Mutating a minibinder against a chalcone isomerase domain-containing protein

The target was a chalcone isomerase domain-containing protein from Gammaproteobacteria, or possibly one domain of it: MIKRALVLGTMLFACGNAVAGSEISGVNLPDSITLQDKVLSFNGAGVRSKFFIDLYVGSLFTVGQVDQASKVIDSDQPAAIRLNITSGMITSEKMTDAMNEGFDRATDGDSASIADSIKEFIATFEEPIQEGDQFTLLSVPGEGVISYKNGKQLSVTRGETFRKAVMAIWLGKNPTDKGLKEDMLEG

The starting design was a minibinder of 86 residues: SLENYEPTETWVKELKNEDGEVVIYLVQTVLKNKDTGEEKYRLSRYDRDLDTGELTLITSVIVNDESEGLVNPDTGEVSPELLAQQ

Predicted starting complex, target first:
């Protein structure tokens, strides 16, 4: 009896269209979150992997449903990206390195004008990271990014250019993970 | 050259058919340079014969972060480009 391994692989990829109130990799995906008195609805989520190993679940929360990165990056509406750590492979050092690489990609290597903001933002990841940790990055157009770890606000980093660069790490033209970008945008 | 690299962690992902039987093992070993701390990864795919339980090594490659996107994380399929670089 021949089993179709491709069907199994397809079913694993089909979880990329996550539904509000569902679960991915043991991570609950709430229908909405409220931060700074802003109610944001679940838009999409996916898994960031290092080859075969799942590193985190990334999710996007928005005011209205969006299917294009510009409706987040160039919008006057708030949005949030949430990272739920799913692997013990993630350390503070590795996350810091990944964020610096993400900014380099997001700015095409031209990040000097936001260097101080990047340094302040990256401090969000300085404390030891454990499997089960949650980071939430609230984008507030015209103001900046408010960073949370496990529900605790850690920083407010101002700047519109900086805000766009943070969101572009996941949603930009050169994202960290193209599959995750598609999944966040209901791909 | 892998002369100064040593294996540190090994991770195994099981791919199952609709009956819950394992048909593929995907194996990832972190290789860490003793002198520099540089990391590489040994990625292997084994197919499991459902009748005999025998494992067949299908691919084994050494990769680094620059190889992301050249390996399918859900099937273990390796691009022809990456195979040619081995």
């Amino acid at each position: 009896m021949i089993k179709r391994a491709l069907v199994l692989g397809t079913m694993l990829f089909a979880c990329g269209n996550a539904v509000a109130g569902s679960e991915i990799s043991g991570v609950n995906l709430p229908d909405s979150i409220t931060l700074q008195d802003k109610v944001l609805s679940f838009n999409g989520a996916g898994v960031r992997s290092k080859f075969f190993i799942d590193l985190y679940v990334g999710s996007l929360f928005t005011v209205g449903q969006v299917d294009q990165a510009s409706k987040v990056i160039d919008s006057d509406q708030p949005a949030a990206i949430r990272l739920n750590i799913t692997s013990g492979m993630i350390t503070s050092e590795k996350m810091t390195d990944a964020m610096n690489e993400g900014f380099d990609r997001a700015t095409d290597g031209d990040s000097a004008s936001i260097a101080d903001s990047i340094k302040e933002f990256i401090a969000t990841f300085e404390e030891p990271i454990q499997e089960g940790d949650q980071f939430t990055l609230l984008s507030v157009p015209g103001e900046g990014v408010i960073s949370y770890k496990n529900g605790k606000q850690l920083s407010v980093t101002r700047g519109e250019t900086f805000r766009k660069a943070v969101m572009a790490i996941w949603l930009g033209k050169n994202p960290t993970d193209k599959g995750l970008k598609e999944d966040m945008l209901e791909g | 050259s892998l002369e100064n690299y040593e294996p540190t962690e090994t991770w195994v992902k099981e791919l199952k058919n609709e009956d819950g039987e394992v048909v593929i093992y995907l194996v990832q070993t972190v290789l860490k340079n003793k002198d520099t701390g540089e990391e590489k990864y040994r990625l292997s795919r084994y197919d499991r014969d459902l009748d005999t339980g025998e494992l067949t090594l299908i691919t084994s490659v050494i990769v680094n972060d620059e190889s992301e996107g050249l390996v399918n994380p859900d099937t273990g399929e390796v691009s022809p480009e990456l195979l040619a670089q081995q």

The site centered on target residues K50 to I53, where two loop phenylalanines, F51 and F52, lay between a lysine and an isoleucine on strands. The binder met this segment with its own strands and loops. Binder residues Y41, L43, V63 and S67 lay against target F51, and L26, L43 and V71 against target F52. Binder Q28 hydrogen-bonded to the segment's backbone, while W11 covered target I53 and M89. Salt bridges joined binder E39, D65 and E68 to target K94, K50 and R48, respectively.

All structures and effects described here were computed, with each verdict coming from a prediction and none from an experiment. Each round mutated the best design so far, called the reference, and was judged against it.

1. Q28→A, on the binder's second strand, was predicted to diminish binding. The glutamine had donated or accepted hydrogen bonds at the backbone of target K50 and F52 and rested against I53. Alanine has neither the amide nor the reach for this, which probably accounted for the loss, although the variant could not be placed reliably on the target. The starting design remained the reference.

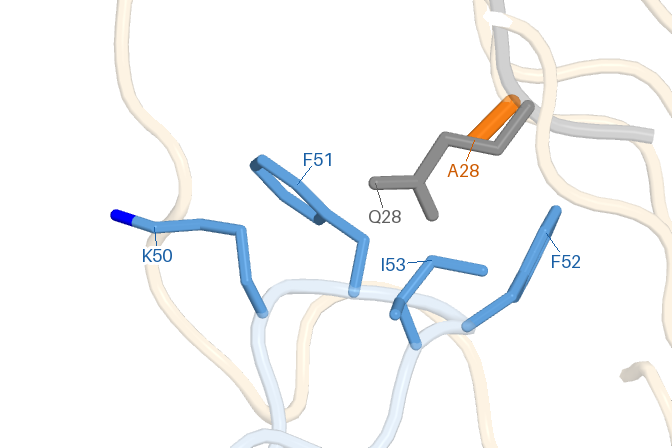
Q28→A overlaid on the earlier pose, with the old side chain in gray, the new one in orange and target K50, F51, F52 and I53 in blue. In every panel, a dashed line is a polar contact in that particular model; the text goes by what most predictions agree on, which may be fewer bonds.

2. N17→M in a binder loop and V27→W on the second strand were together predicted to be strongly deleterious. N17 had made no stable contact, and V27 had only grazed target F52. The variant had no dependable docking geometry, and such sparse original contacts did not explain the loss. The pair was discarded.

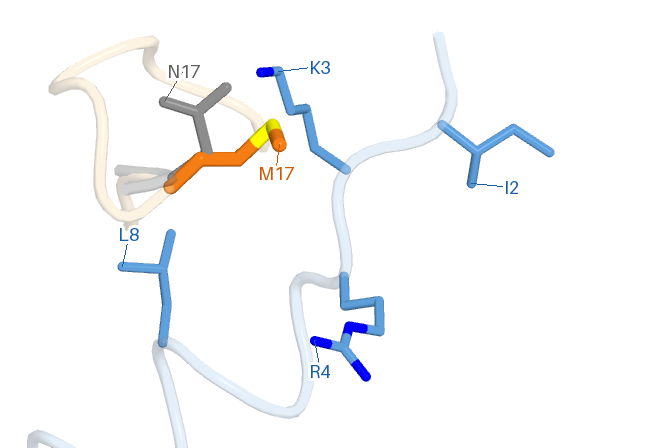
N17→M overlaid on the earlier pose, with target I2, K3, R4 and L8.

3. With N17→W alone, the binder was predicted to bind far more weakly, and the reference stood. A small polar loop residue with no steady partner became a large aromatic one, and the binding mode became uncertain. Asparagine often suits tight turns, so the cause may have lain in the binder's own shape.

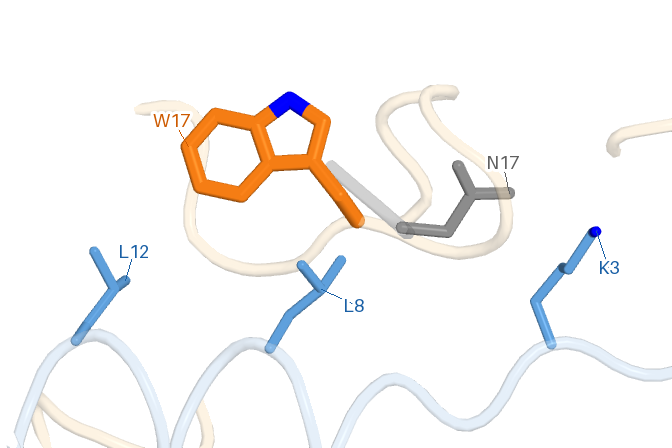
N17→W overlaid on the earlier pose, with target K3, L8 and L12.

4. The nearby loop mutation D19→Q was predicted to be very harmful and was not kept. The aspartate had no lasting contact with the target, and the variant gave no trustworthy complex to inspect. The contacts offered no explanation, though a short, charged side chain may have helped to set the loop's conformation.

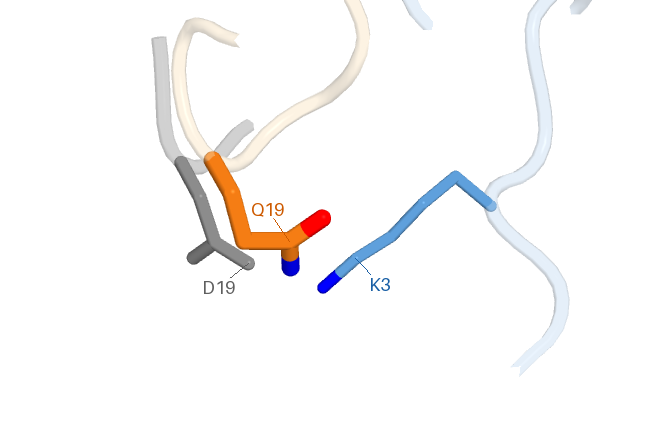
D19→Q overlaid on the earlier pose, with target K3.

5. Combining N17→K in the loop, L43→V on the third strand and V63→A on the fourth was predicted to diminish binding sharply. L43 had touched target F51 and F52, and V63 had touched F51. Shortening both plausibly left the rings less covered, but the variant's placement was unreliable, and a mutation at binder position 17 had already been costly alone. None of the three was retained.

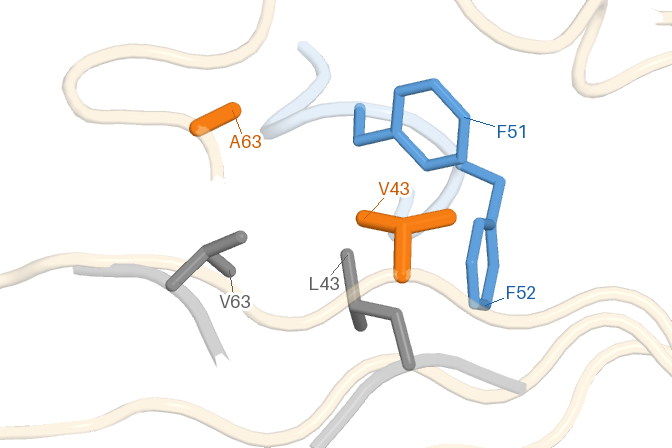
L43→V and V63→A, with target F51 and F52.

6. W11→F on the first strand, paired with S67→Q in a loop, was predicted to boost binding. The binder shifted on the target, and the smaller ring preserved the contacts with target I53 and M89. Q67 only brushed target F51, against which the serine had rested. Phenylalanine may have fitted the hydrophobic patch more easily than tryptophan, but the two mutations were not separated. This variant became the reference.

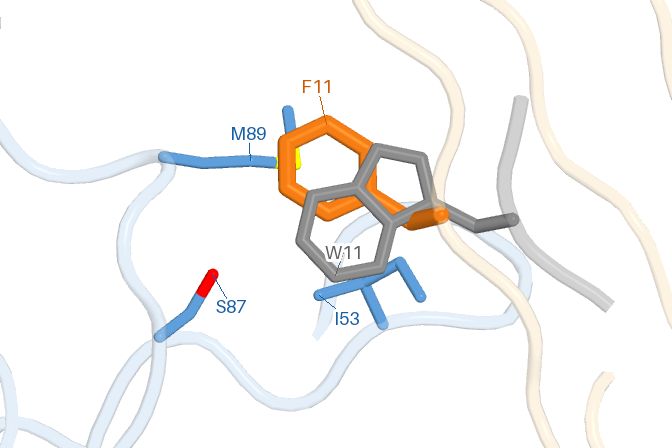
W11→F, with target I53, S87 and M89.

7. The loop mutation P73→E was predicted to be neutral. Proline had been at the fringe of target F51 and F52, whereas glutamate lay against F51, and binder E68 made a salt bridge to target R48 that the reference lacked. These additions brought no evident net advantage, and the reference was unchanged.

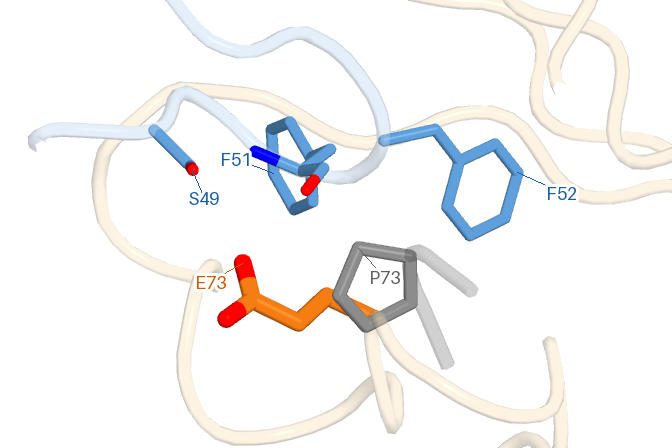
P73→E, with target S49, F51 and F52.

8. Q67→N, which shortened a loop amide by one methylene, was predicted to be harmless, with no clear gain. Both side chains merely skimmed target F51. Elsewhere, binder E18 met target V7 and binder E21 paired with target R4, while binder E68 lost contact with F51. These changes may have offset one another, and Q67 stayed.

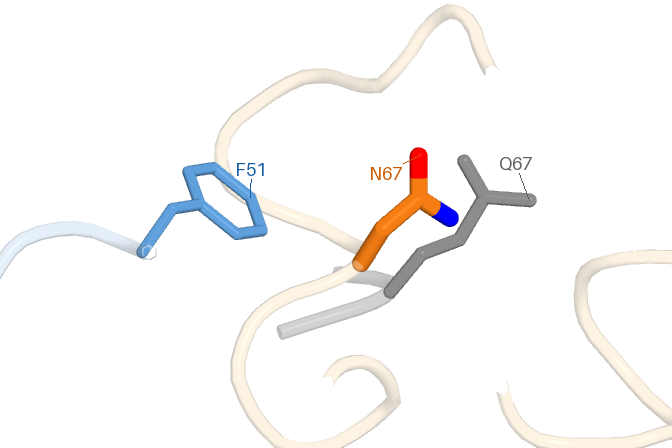
Q67→N, with target F51.

9. On the first strand, E9→G was predicted to be beneficial. Neither residue had a steady contact with the target, but binder F11 now also reached target G88, and binder E68 formed a hydrogen bond to the backbone of target F51. The effect was presumably indirect, with the lost charge or added flexibility letting other residues settle. G9 was carried into the new reference.

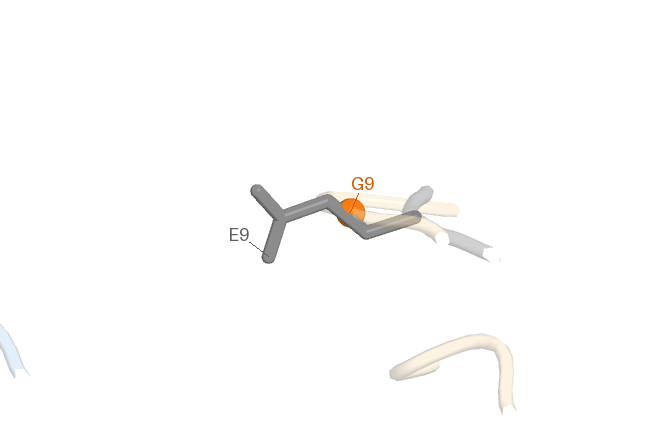
E9→G, with no target residue near enough to be drawn.

10. The variant with L26→Q on the second strand was predicted to bind more weakly and was set aside. Glutamine still met target F52, but the binder moved. Binder K13 and V71 left F52 and E68 lost its backbone hydrogen bond, while R45 came against target F52 and V71 against F51. A polar amide was probably a poorer partner than leucine for the phenyl ring.

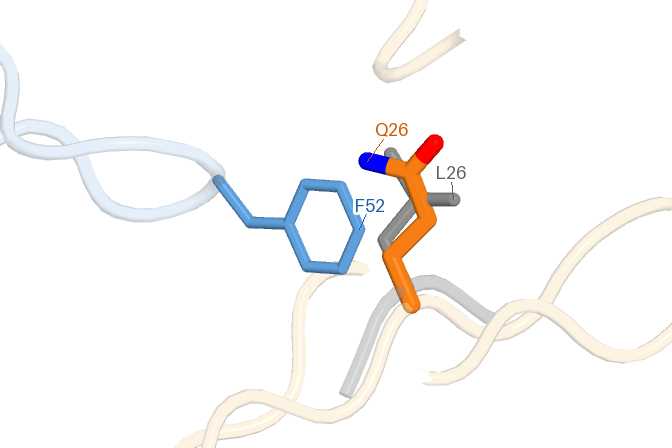
L26→Q beside target F52, with the earlier binder overlaid on the new pose.

11. F11→W and V27→A on the first two strands, with P73→M in a loop, were predicted to be harmful. Tryptophan retained the contacts with target I53, G88 and M89, alanine remained marginal to F52, and methionine settled against F51. Binder E68, however, lost its hydrogen bond to the F51 backbone. That loss may have contributed, but no single mutation could be blamed, and all three were dropped.

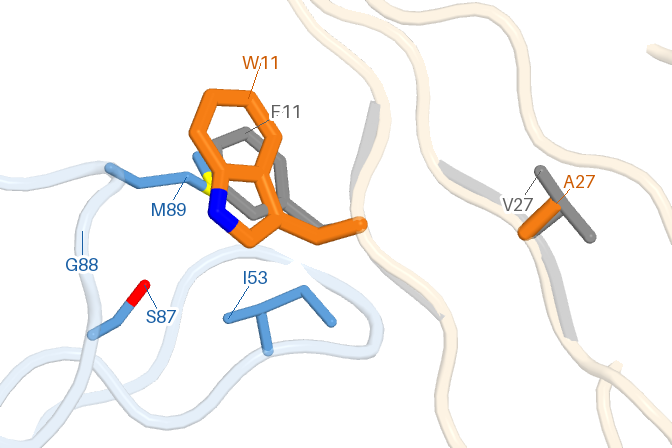
F11→W and V27→A with target I53, S87, G88 and M89, the earlier binder overlaid on the new pose.

12. The strand mutations F11→Y and Q28→L were predicted to diminish binding greatly, leaving the reference in place. Leucine exchanged the glutamine's backbone hydrogen bonds for nonpolar contact with target F51, F52, I53 and M89. In the altered pose, Y11 kept target I53 and M89 but not G88, and binder V71 parted from target F52. The added hydroxyl, the branched leucine or both may have fitted poorly. Touching more residues at position 28 was evidently no guarantee of improvement.

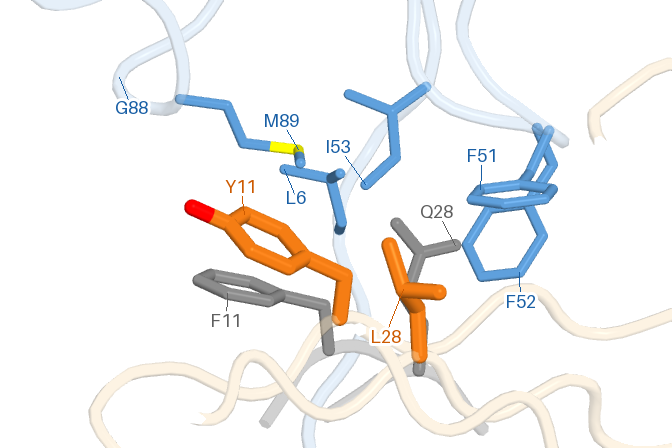
Q28→L and F11→Y with target L6, F51, F52, I53, G88 and M89, the earlier binder overlaid on the new pose.

13. V27→H, on the second strand, was predicted to be deleterious and was rejected. Like valine, histidine hardly reached target F52. Binder F11 lost target G88, while binder V71 gained target F51. Valine favors β-strands, and a role in supporting this one would fit the losses seen in the variants containing tryptophan or alanine here.

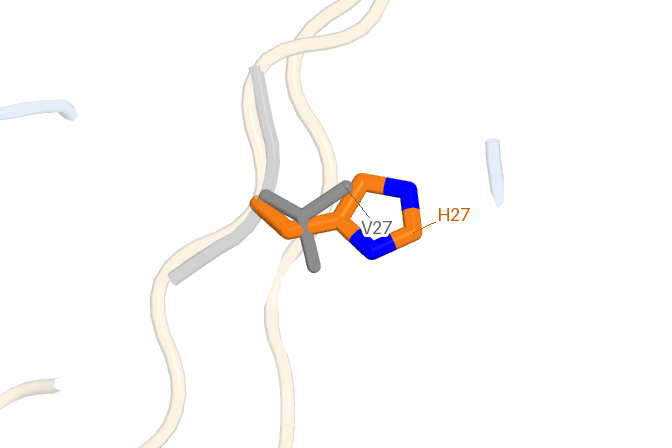
V27→H, with the earlier binder overlaid on the new pose and no target residue near enough to be drawn.

14. V71→L was predicted to leave binding about the same. The pose changed, but the larger loop residue rested on target F52 as valine had. Either aliphatic side chain seemed adequate, and the reference kept V71.

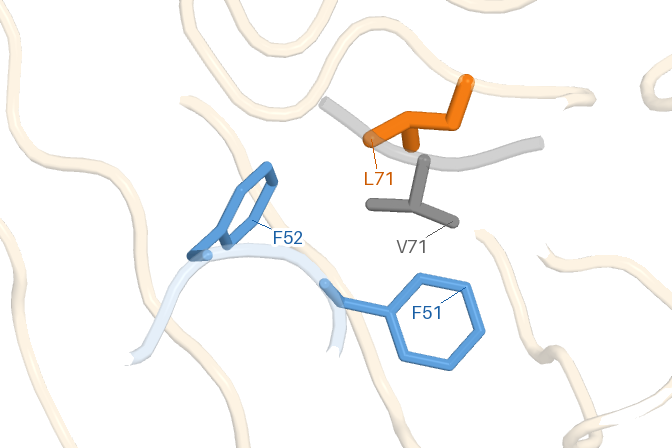
V71→L, with target F51 and F52.

15. K13→E, L26→W and E39→F, one on each of the first three strands, were predicted to be severely deleterious. K13 and L26 had both lain against target F52, and E39 had formed a salt bridge with target K94. No credible pose emerged for the variant. Charge reversal, crowding at F52 and removal of the salt bridge were all possible causes, and the set was abandoned.

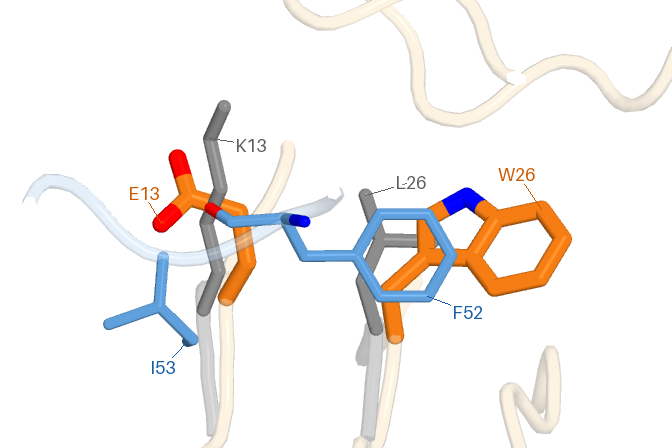
K13→E and L26→W overlaid on the earlier pose, with target F52 and I53.

16. A binder carrying only K13→R was predicted to bind more weakly, so lysine was retained. The lysine had leaned on target F52 from the first strand, whereas arginine scarcely met it in a shifted pose. Since the charge was conserved, the shape of the side chain probably mattered, with lysine's methylenes better placed against the ring.

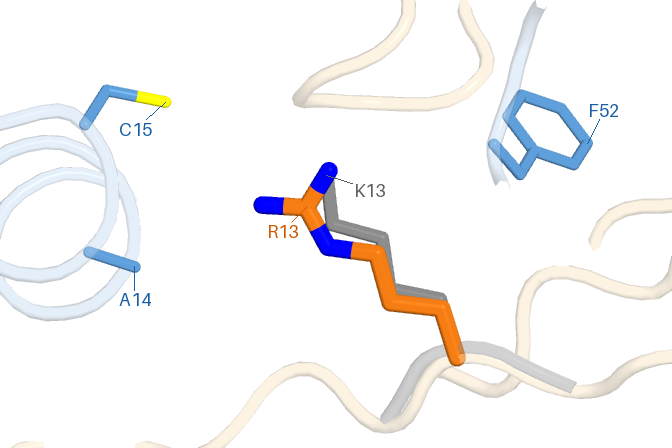
K13→R with target A14, C15 and F52, the earlier binder overlaid on the new pose.

17. With Q28→M on the second strand and V71→L and N72→D in a loop, the binder was predicted to bind more tightly. Methionine gave up the glutamine's backbone hydrogen bonds but contacted target K50, F51, F52, I53 and M89. As the pose adjusted, L71 kept only a glancing contact with target F52 and D72 lost the asparagine's faint one, while binder P73 moved onto that ring. Binder Y41 gained a hydrogen bond to target K50, and binder E68 came against the same lysine. Flexible, unbranched methionine may have followed this surface better than the leucine of round 12, although neither was tested alone. All three mutations entered the reference.

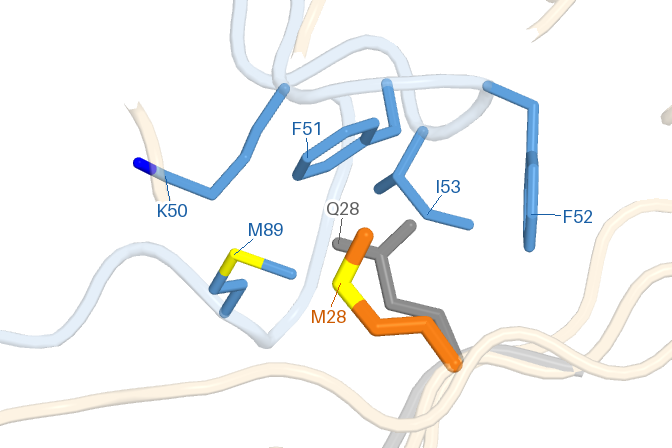
Q28→M with target K50, F51, F52, I53 and M89, the earlier binder overlaid on the new pose.

18. L26→V, on the second strand, was predicted to be highly harmful and was not adopted. The shorter side chain nearly lost touch with target F52, and the binder shifted. Binder M28 separated from target K50 and F52, and L43 from F52, although L71 gained target F51. Taken with round 10, this suggested that position 26 needed leucine's reach as well as its nonpolar character.

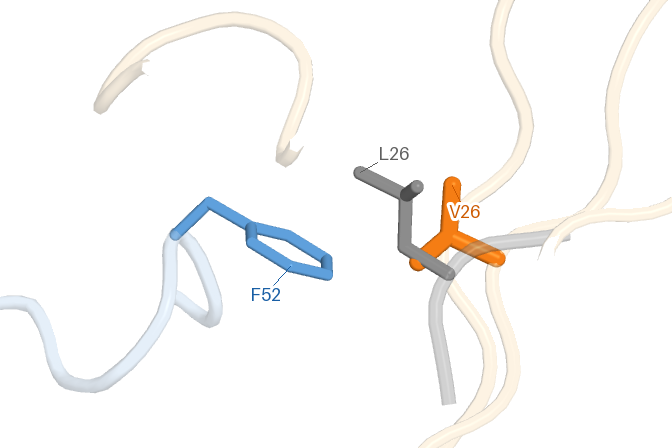
L26→V, with target F52.

The best design was that of round 17, which carried E9→G, W11→F, Q28→M, S67→Q, V71→L and N72→D. Its complex was modelled with confidence, and it was predicted to bind far more tightly than the starting design.

Its sequence was: SLENYEPTGTFVKELKNEDGEVVIYLVMTVLKNKDTGEEKYRLSRYDRDLDTGELTLITSVIVNDEQEGLLDPDTGEVSPELLAQQ

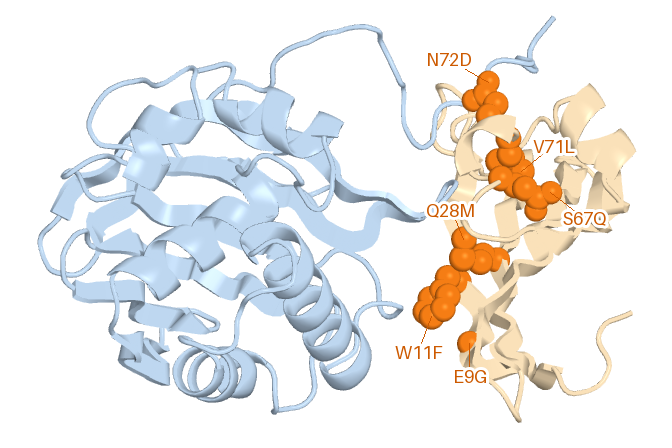
The whole final complex, with the target in pale blue, the binder in pale orange and the side chains that differ from the start as orange spheres.

The predictions favored a closely fitted, mostly nonpolar surface around target F51, F52, I53 and M89. On the binder, that meant leucine at 26 and lysine at 13 against target F52, with L43 spanning both rings, Y41 and V63 against F51, and P73 beside F52. Phenylalanine at 11 and flexible methionine at 28 covered target I53 and M89, though each arrived with other mutations.

Polar contacts surrounded this core in the best model. Binder D65 and Y41 engaged target K50, binder E39 paired with target K94, and binder E68 hydrogen-bonded to the backbone of target F51. On the first strand, L15 met target V7, and K16 made a main-chain hydrogen bond with target L8. Glycine was preferred to glutamate at binder position 9, and loop positions 67, 71 and 73 tolerated the single mutations tried.

The predictions argued against a shorter or polar residue at binder position 26, alanine at 28 and arginine at 13. They also favored leaving binder N17, D19 and V27 alone: these residues had little or no contact with the target, yet every variant that replaced one was predicted to bind more weakly.